Side-chain swaps in a minibinder against a Bacteroidota copper chaperone

The target was a copper chaperone from Bacteroidota, or possibly one domain of it: MSEFKFKTNINCNNCIRSVSGFIEEVPHLEKWEVNTDHQNKILNVVGDGLSAEAIIEAVEDAGYDIEIIKE

The starting design was a 90-residue minibinder: GVKEKIIELKAKFRSFRKRVIKALKEMKSLEELRRKAKEFKEERKEFMKLAREVFDLAEGNADDDEEVMEAIRDFRRIFKAFLKEVKKRQ

In silico complex, binder last:
Amino acid sequence: MSEFKFKTNINCNNCIRSVSGFIEEVPHLEKWEVNTDHQNKILNVVGDGLSAEAIIEAVEDAGYDIEIIKE
Amino acid sequence: GVKEKIIELKAKFRSFRKRVIKALKEMKSLEELRRKAKEFKEERKEFMKLAREVFDLAEGNADDDEEVMEAIRDFRRIFKAFLKEVKKRQ
């Protein structure tokens, strides 16, 4: 089971709606959420076999910035 | 204002749709179509950035927000139809 966190600029509910159409097409995505209360607008994703690179591409295709958090 | 930006967004969609239709009618090689697909993908990214700006201008107005979302769905639908047709010709 893979879990990734990203810093993004996805800053509103409509932003989340617009990104959802792109990110939900990523294979193996099981759960995702954006915490817009955090200054960095943290995107959390979970999925077995999920590719972090595919998530990055989907978010960038939707017109938003994204950077993986290494912890 | 926001109404003018929504009109601009819808006009960009209509222009894109016309160019998709033209490309599918006139381009004969897969190479040309695949190159055009890359151009349309970049245009979608630019369209999404403009839509983001319009959401900011709408400041939570439900009618304006929904018009922007509709334009996004329309753009994505036409782009997916283009890709499906290119795949069918492979």

All structures and outcomes here were predicted by computer, and none was measured.

The first trial made the swaps R44Q/M69F. In the binder's second helix, Arg44 had packed against target Phe22 and formed a salt bridge with Asp61, while in its third helix Met69 had rested on target Arg17 and Ser18. The calculation strongly favored the pair, which became the reference, the design to beat. Gln44 gave up the salt bridge but stayed on Phe22, and Phe69 lay against target Asn14 and Arg17. A flat ring may suit those amide and guanidinium groups, though the gain could not be assigned to either swap.

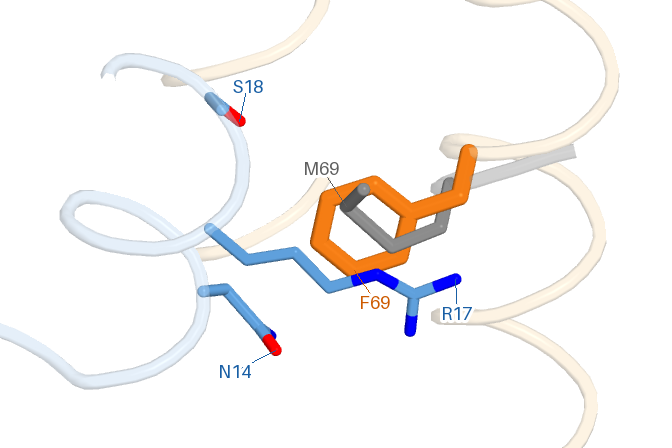
M69F beside target Asn14, Arg17 and Ser18, with the old side chain in gray, the new one in orange and the target's residues in blue. Each close-up shows one of several predicted models, with close polar atoms joined by dashes; the text follows the consensus of the predictions, so the two can differ.

The second trial, F55Y, added a hydroxyl to a ring in the second helix that packed against target Asn14. It was strongly disfavored by the calculation. No reliable binding pose emerged, so there were no new contacts to inspect. The site may have little room for a longer, more polar ring.

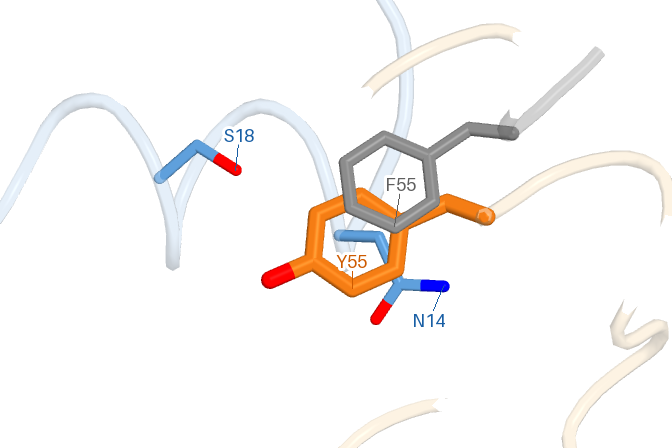
F55Y with target Asn14 and Ser18.

Next came F55V/F69Y, which altered both binder rings that touched target Asn14, the latter also lying on Arg17. This too was heavily disfavored, and the model could not place the binder with confidence. Valine may have been too short to cover Asn14, but the tyrosine could also have contributed.

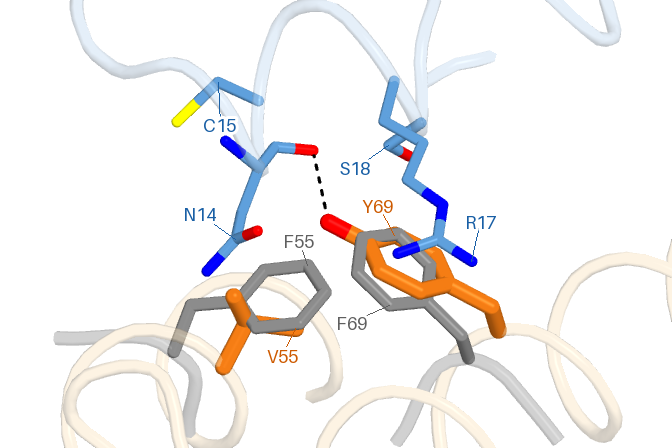
F55V/F69Y with target Asn14, Cys15, Arg17 and Ser18.

In the fourth trial, K41L/F55T replaced Lys41 of the second helix, salt-bridged to target Glu57 and Asp61, along with the ring on target Asn14. The calculation came down hard against it, again leaving the pose uncertain. Leucine could not pair with the acids, and threonine offered little packing surface. With larger and smaller replacements both accompanying steep losses, position 55 seemed to need phenylalanine's particular shape.

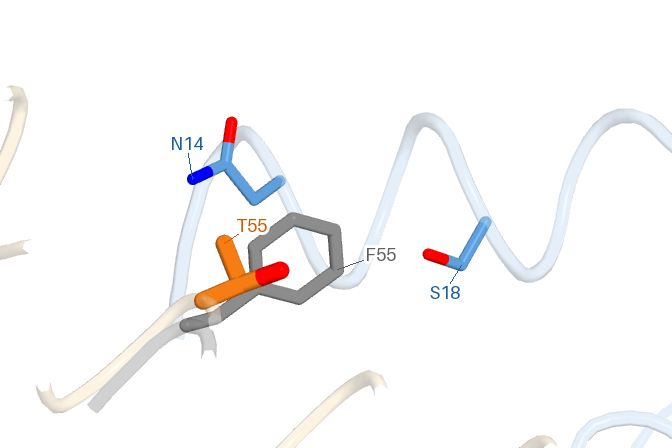
F55T with target Asn14 and Ser18, the variant laid onto the earlier design's pose.

The fifth trial was K45R, at a lysine in the second helix that leaned on target Glu60 and Asp61. The swap was favored and was carried into the reference. Arg45 kept that packing and added salt bridges to both acids. Since the charge was unchanged, the benefit probably came from arginine's reach and its broad guanidinium group, which can engage neighboring carboxylates together.

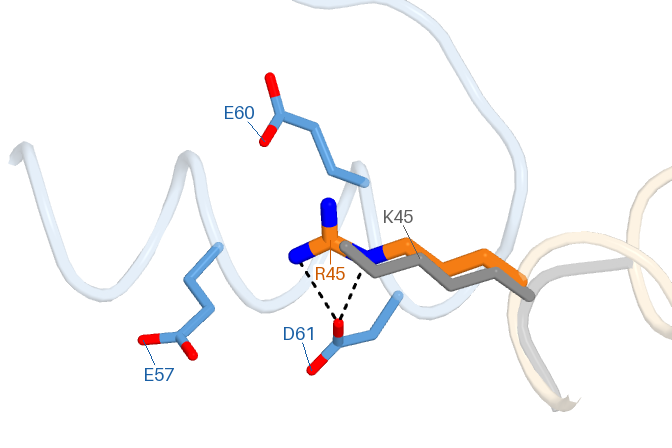
K45R with target Glu57, Glu60 and Asp61.

Trial six combined Q44N/D65I. Gln44 had packed on target Phe22, and Asp65, in the third helix, had hydrogen-bonded to target Asn14. The calculation disfavored the combination. Asn44 left Phe22 for a hydrogen bond to the backbone of Asp61, while Ile65 only grazed Asn14. Binder Arg76 and Lys80 also lost their salt bridges to target Glu25, so there were several possible causes.

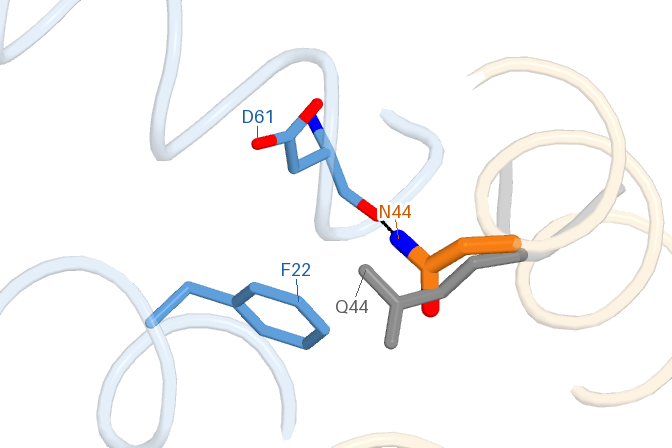
Q44N with target Phe22 and Asp61.

In trial seven, K41R/R52N changed the lysine paired with target Glu57 and Asp61, and an arginine in the second helix that hydrogen-bonded to the backbone of target Gly63 and packed on Tyr64. The calculation was essentially indifferent, and the reference stood. Arg41 kept both salt bridges. Asn52 still packed on Tyr64 and hydrogen-bonded to it and to the backbone of Ala62, apparently a fair exchange.

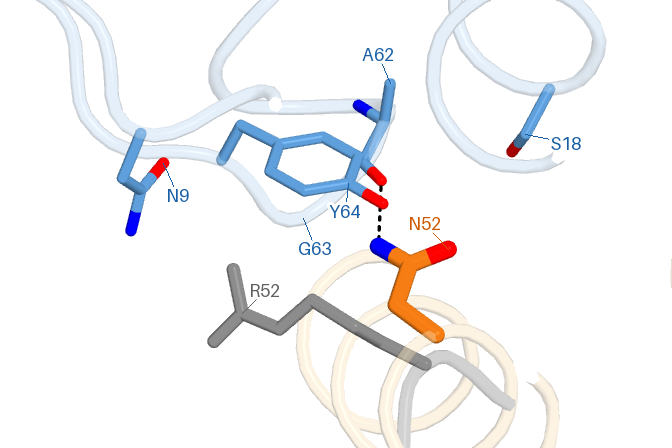
R52N with target Asn9, Ser18, Ala62, Gly63 and Tyr64.

Trial eight, K41R/D65I, again replaced the lysine on the target's acids, along with the aspartate bonded to target Asn14. This variant was disfavored. Arg41 held Asp61 but lost Glu57, and Ile65 packed against Asn14 with no means of hydrogen bonding to it. As both variants carrying Ile65 had fallen behind, a polar partner for Asn14 looked useful, although D65I was not tested alone.

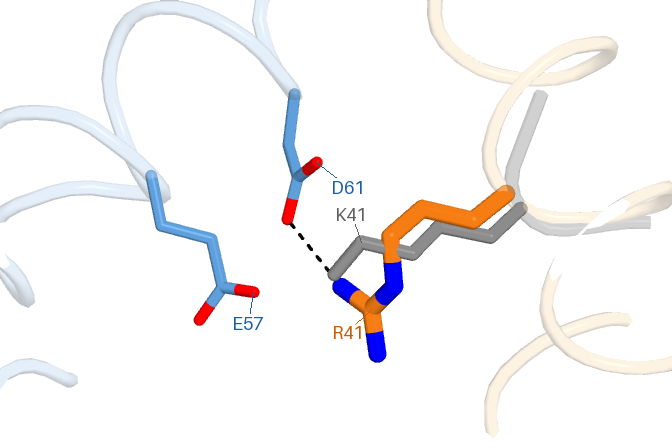
K41R with target Glu57 and Asp61.

The ninth trial, K41R/Q44N, lengthened the side chain facing target Glu57 and Asp61 and shortened the one on Phe22. The calculation disfavored it. Arg41 engaged both acids, and Asn44 this time kept touching Phe22 while bonding to the Asp61 backbone. The binder's salt bridges to target Glu25 disappeared, as in trial six, which cast suspicion on the shared Q44N.

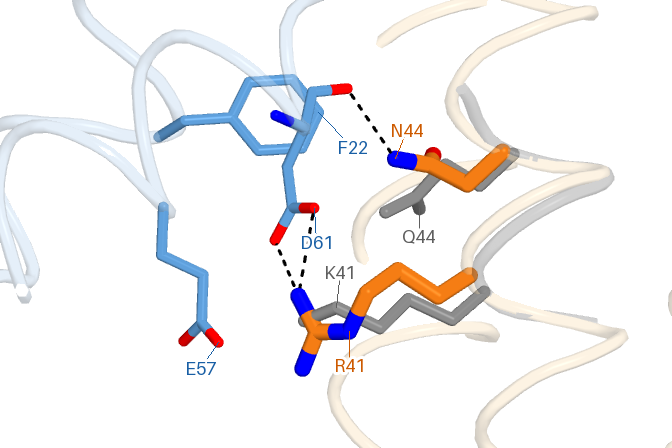
K41R/Q44N with target Phe22, Glu57 and Asp61.

Trial ten tested F69Y alone, on the ring lying against target Asn14 and Arg17. It was disfavored by the calculation. Tyr69 retained the packing and even added hydrogen bonds to the side chain and backbone of Asn14, so the contacts did not explain the loss. Perhaps those bonds failed to repay the cost of taking a hydroxyl out of water.

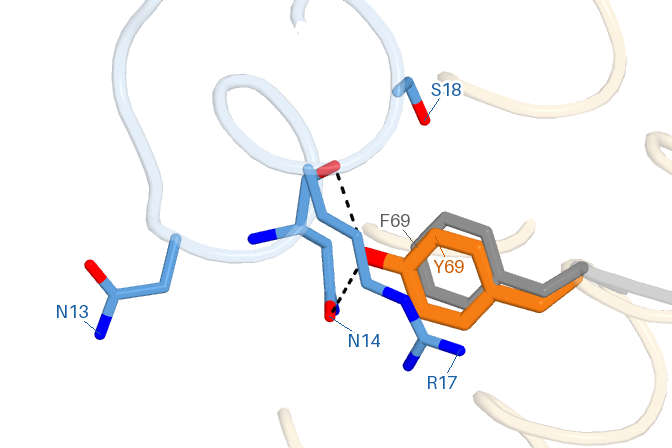
F69Y with target Asn13, Asn14, Arg17 and Ser18.

Q44N by itself, in trial eleven, removed one methylene from the glutamine on target Phe22. The calculation disfavored it sharply. Asn44 bonded to the Asp61 backbone and lost Phe22. That lost contact could not be the whole story, since trial nine had kept it and still fallen behind. More likely, the shorter amide reached the backbone only with a less comfortable fit between the proteins.

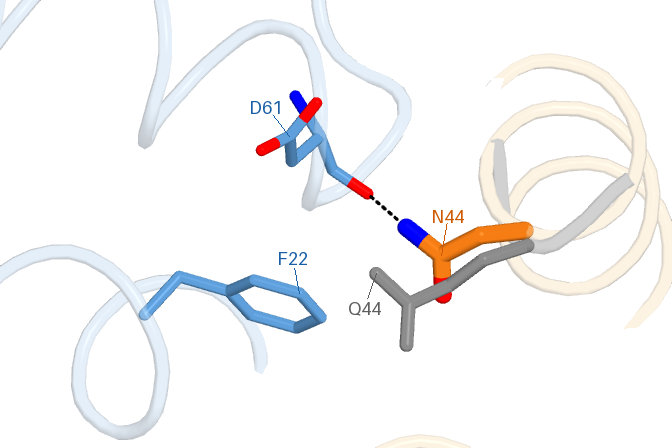
Q44N with target Phe22 and Asp61.

The twelfth trial was I72R, at a third-helix isoleucine that just brushed target Ser18. The swap was disfavored. Arg72 packed on Ser18 and hydrogen-bonded to its side chain and to the backbones of Ser18 and Ala62. The cost may have come from burying a positive charge without an acidic partner.

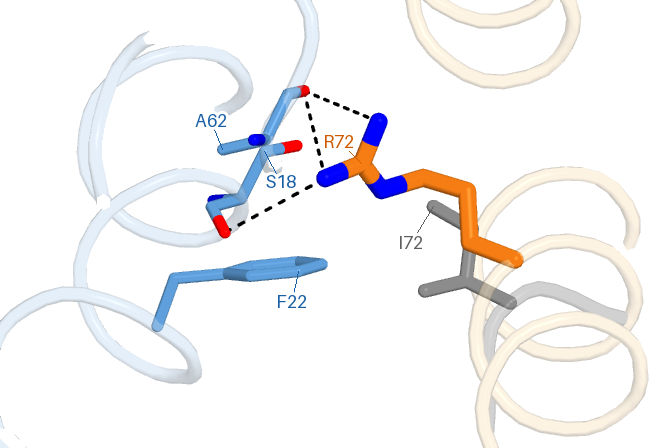
I72R with target Ser18, Phe22 and Ala62.

Trial thirteen joined E31R/R52N. Glu31, in the second helix, had no lasting contact with the target, whereas Arg52 sat on target Gly63 and Tyr64. The pair was neither favored nor disfavored, and was not kept. Arg31 stayed clear of the interface. Asn52 packed on Tyr64 and hydrogen-bonded to Ser18, Tyr64 and the Ala62 backbone, again suggesting that this loop could accept different polar partners.

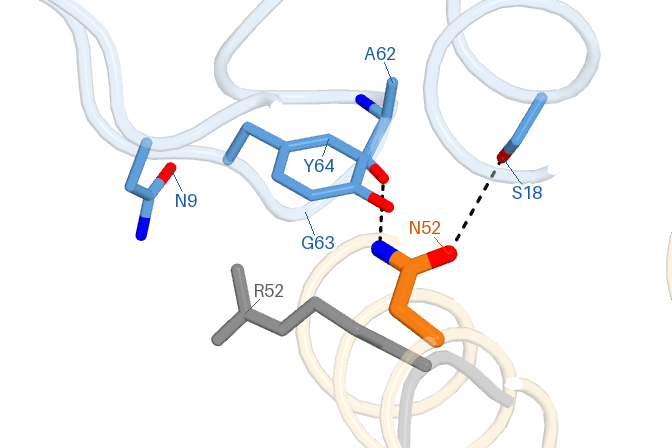
R52N with target Asn9, Ser18, Ala62, Gly63 and Tyr64.

In trial fourteen, Q44N/R52N shortened both the glutamine on target Phe22 and the arginine on target Gly63 and Tyr64. The result was strongly disfavored. Asn52 bonded to Tyr64 and the Ala62 backbone, and Asn44 once more traded Phe22 for the Asp61 backbone. Q44N was the likely cause, having produced a similarly large loss alone.

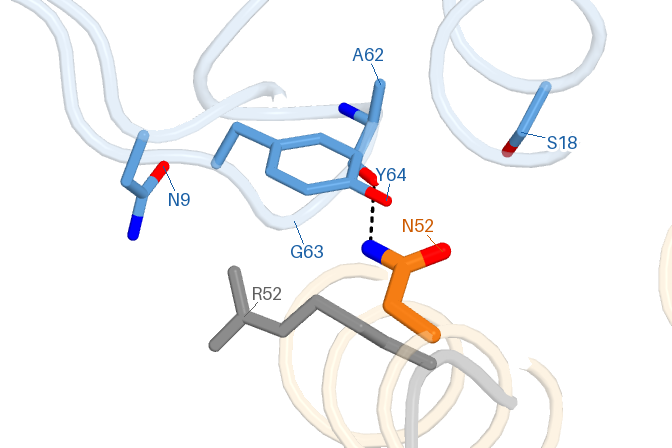
R52N with target Asn9, Ser18, Ala62, Gly63 and Tyr64.

The fifteenth trial, K41R/K80Y, replaced the lysine on target Glu57 and Asp61 and a third-helix lysine salt-bridged to target Glu25. The calculation favored this pair, and both swaps entered the reference. Arg41 packed on and paired with both acids, Tyr80 lay against Phe22 and Glu25, and binder Gln44 gained packing and a backbone hydrogen bond with Asp61. Binder Lys49 left Gly63, and binder Arg76 lost its bridge to Glu25. Aromatic cover for Phe22 plausibly outweighed the lost salt bridges, but neither swap was isolated.

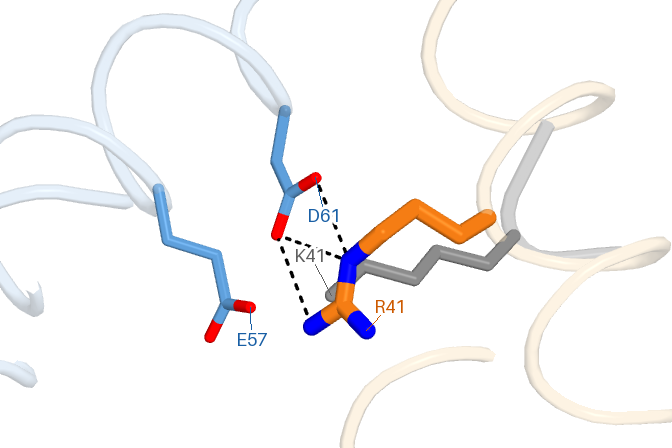
K41R with target Glu57 and Asp61.

Trial sixteen was M48F/F79M. Met48, in the second helix, had packed on target Phe22 and Ala62, while Phe79, in the third, had only skimmed target Asp61. The calculation strongly disfavored the exchange. Phe48 touched the same residues as the methionine, and Met79 made no stable contact. Gln44 lost its hold on Asp61, and Tyr80 slipped off Glu25. A rigid ring may have crowded a site suited to flexible methionine, though removing Phe79 could also have disturbed the binder's own packing.

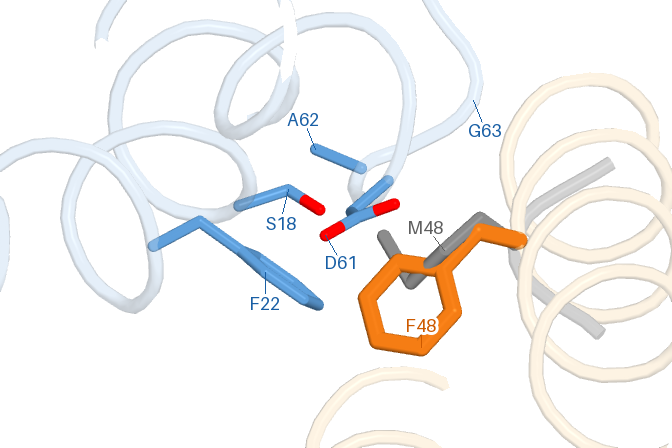
M48F with target Ser18, Phe22, Asp61, Ala62 and Gly63.

Trial seventeen, G1S/F75Q, changed the binder's first residue and a phenylalanine in its third helix, neither in steady contact with the target. The calculation showed no real preference, so the reference was retained. Both new residues stayed off the target, consistent with that result, although binder Phe79 now packed on target Asp61.

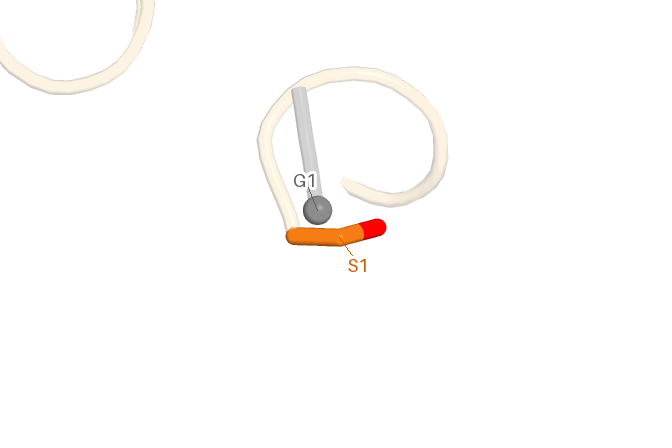
G1S, with no target residue close enough to be drawn.

In trial eighteen, F69Y was applied to the updated reference, whose Phe69 still lay on target Asn14 and Arg17. Once again it was disfavored. Tyr69 made the same extra hydrogen bonds to Asn14 as before, and the repeat strengthened the inference that this site preferred a plain ring.

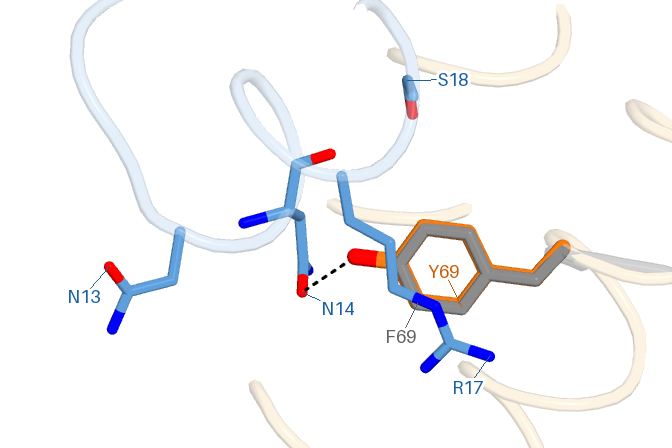
F69Y with target Asn13, Asn14, Arg17 and Ser18.

Trial nineteen, I21E, put a charge into the binder's first helix, where Ile21 had no sustained contact with the target. It made little difference to the calculation and was not adopted. Glu21 also stayed away from the interface, so the result said little about the target, and did not establish that the binder's fold would tolerate the charge.

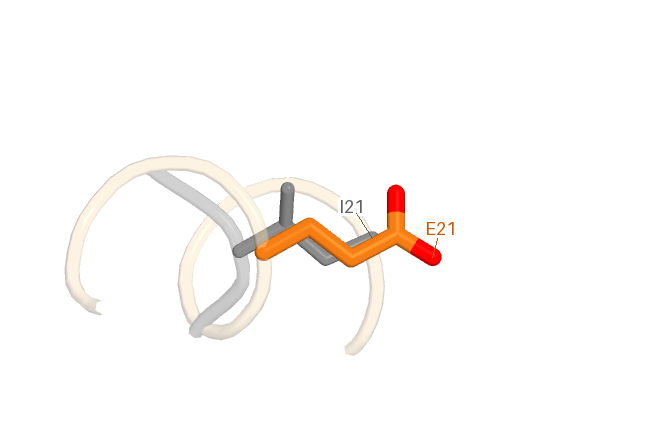
I21E, with no target residue close enough to be drawn.

The best design overall was the reference from trial fifteen, carrying K41R/R44Q/K45R/M69F/K80Y. The calculation favored it strongly over the start and predicted its interface with confidence.

Its sequence was: GVKEKIIELKAKFRSFRKRVIKALKEMKSLEELRRKAKEFREEQREFMKLAREVFDLAEGNADDDEEVFEAIRDFRRIFYAFLKEVKKRQ

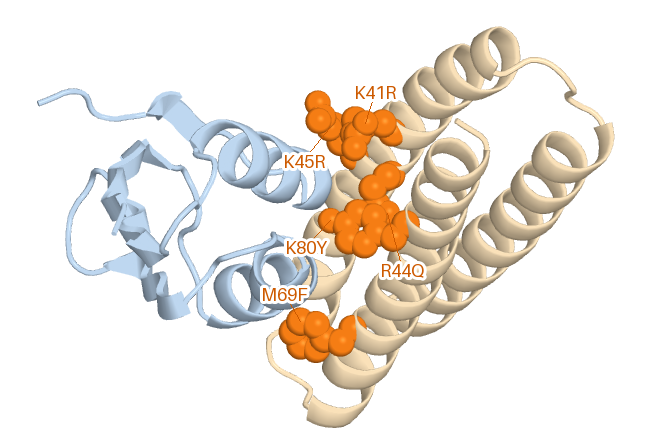
The whole final complex, with the target in pale blue, the binder in pale orange and the side chains that differ from the start as orange spheres.

Taken together, the predictions favored positive charge facing the target's acidic patch of Glu57, Glu60 and Asp61, supplied by binder Arg41 and Arg45, with the clearest evidence for Arg45. Around target Phe22 they favored long or aromatic side chains that packed against it: Gln44, Met48, Tyr80 and Arg76, which also bonded to the backbone of target Gly21. Target Asn14 and Arg17 were best served by plain phenylalanine rings at binder positions 55 and 69, alongside Asp65 bonding to Asn14 and Glu66 pairing with Arg17. The target's loop at Gly63 and Tyr64 appeared to accept either arginine or asparagine at binder position 52.

The predictions argued against tyrosine at binder positions 55 or 69, asparagine at 44 and arginine at 72. Small residues at 55, isoleucine at 65 and phenylalanine at 48 also looked unwise, though these appeared only alongside other swaps. Extra hydrogen bonds repeatedly accompanied disfavored designs, so the model seemed to value side chains of the right length and shape, and charges with partners, above added polar contacts.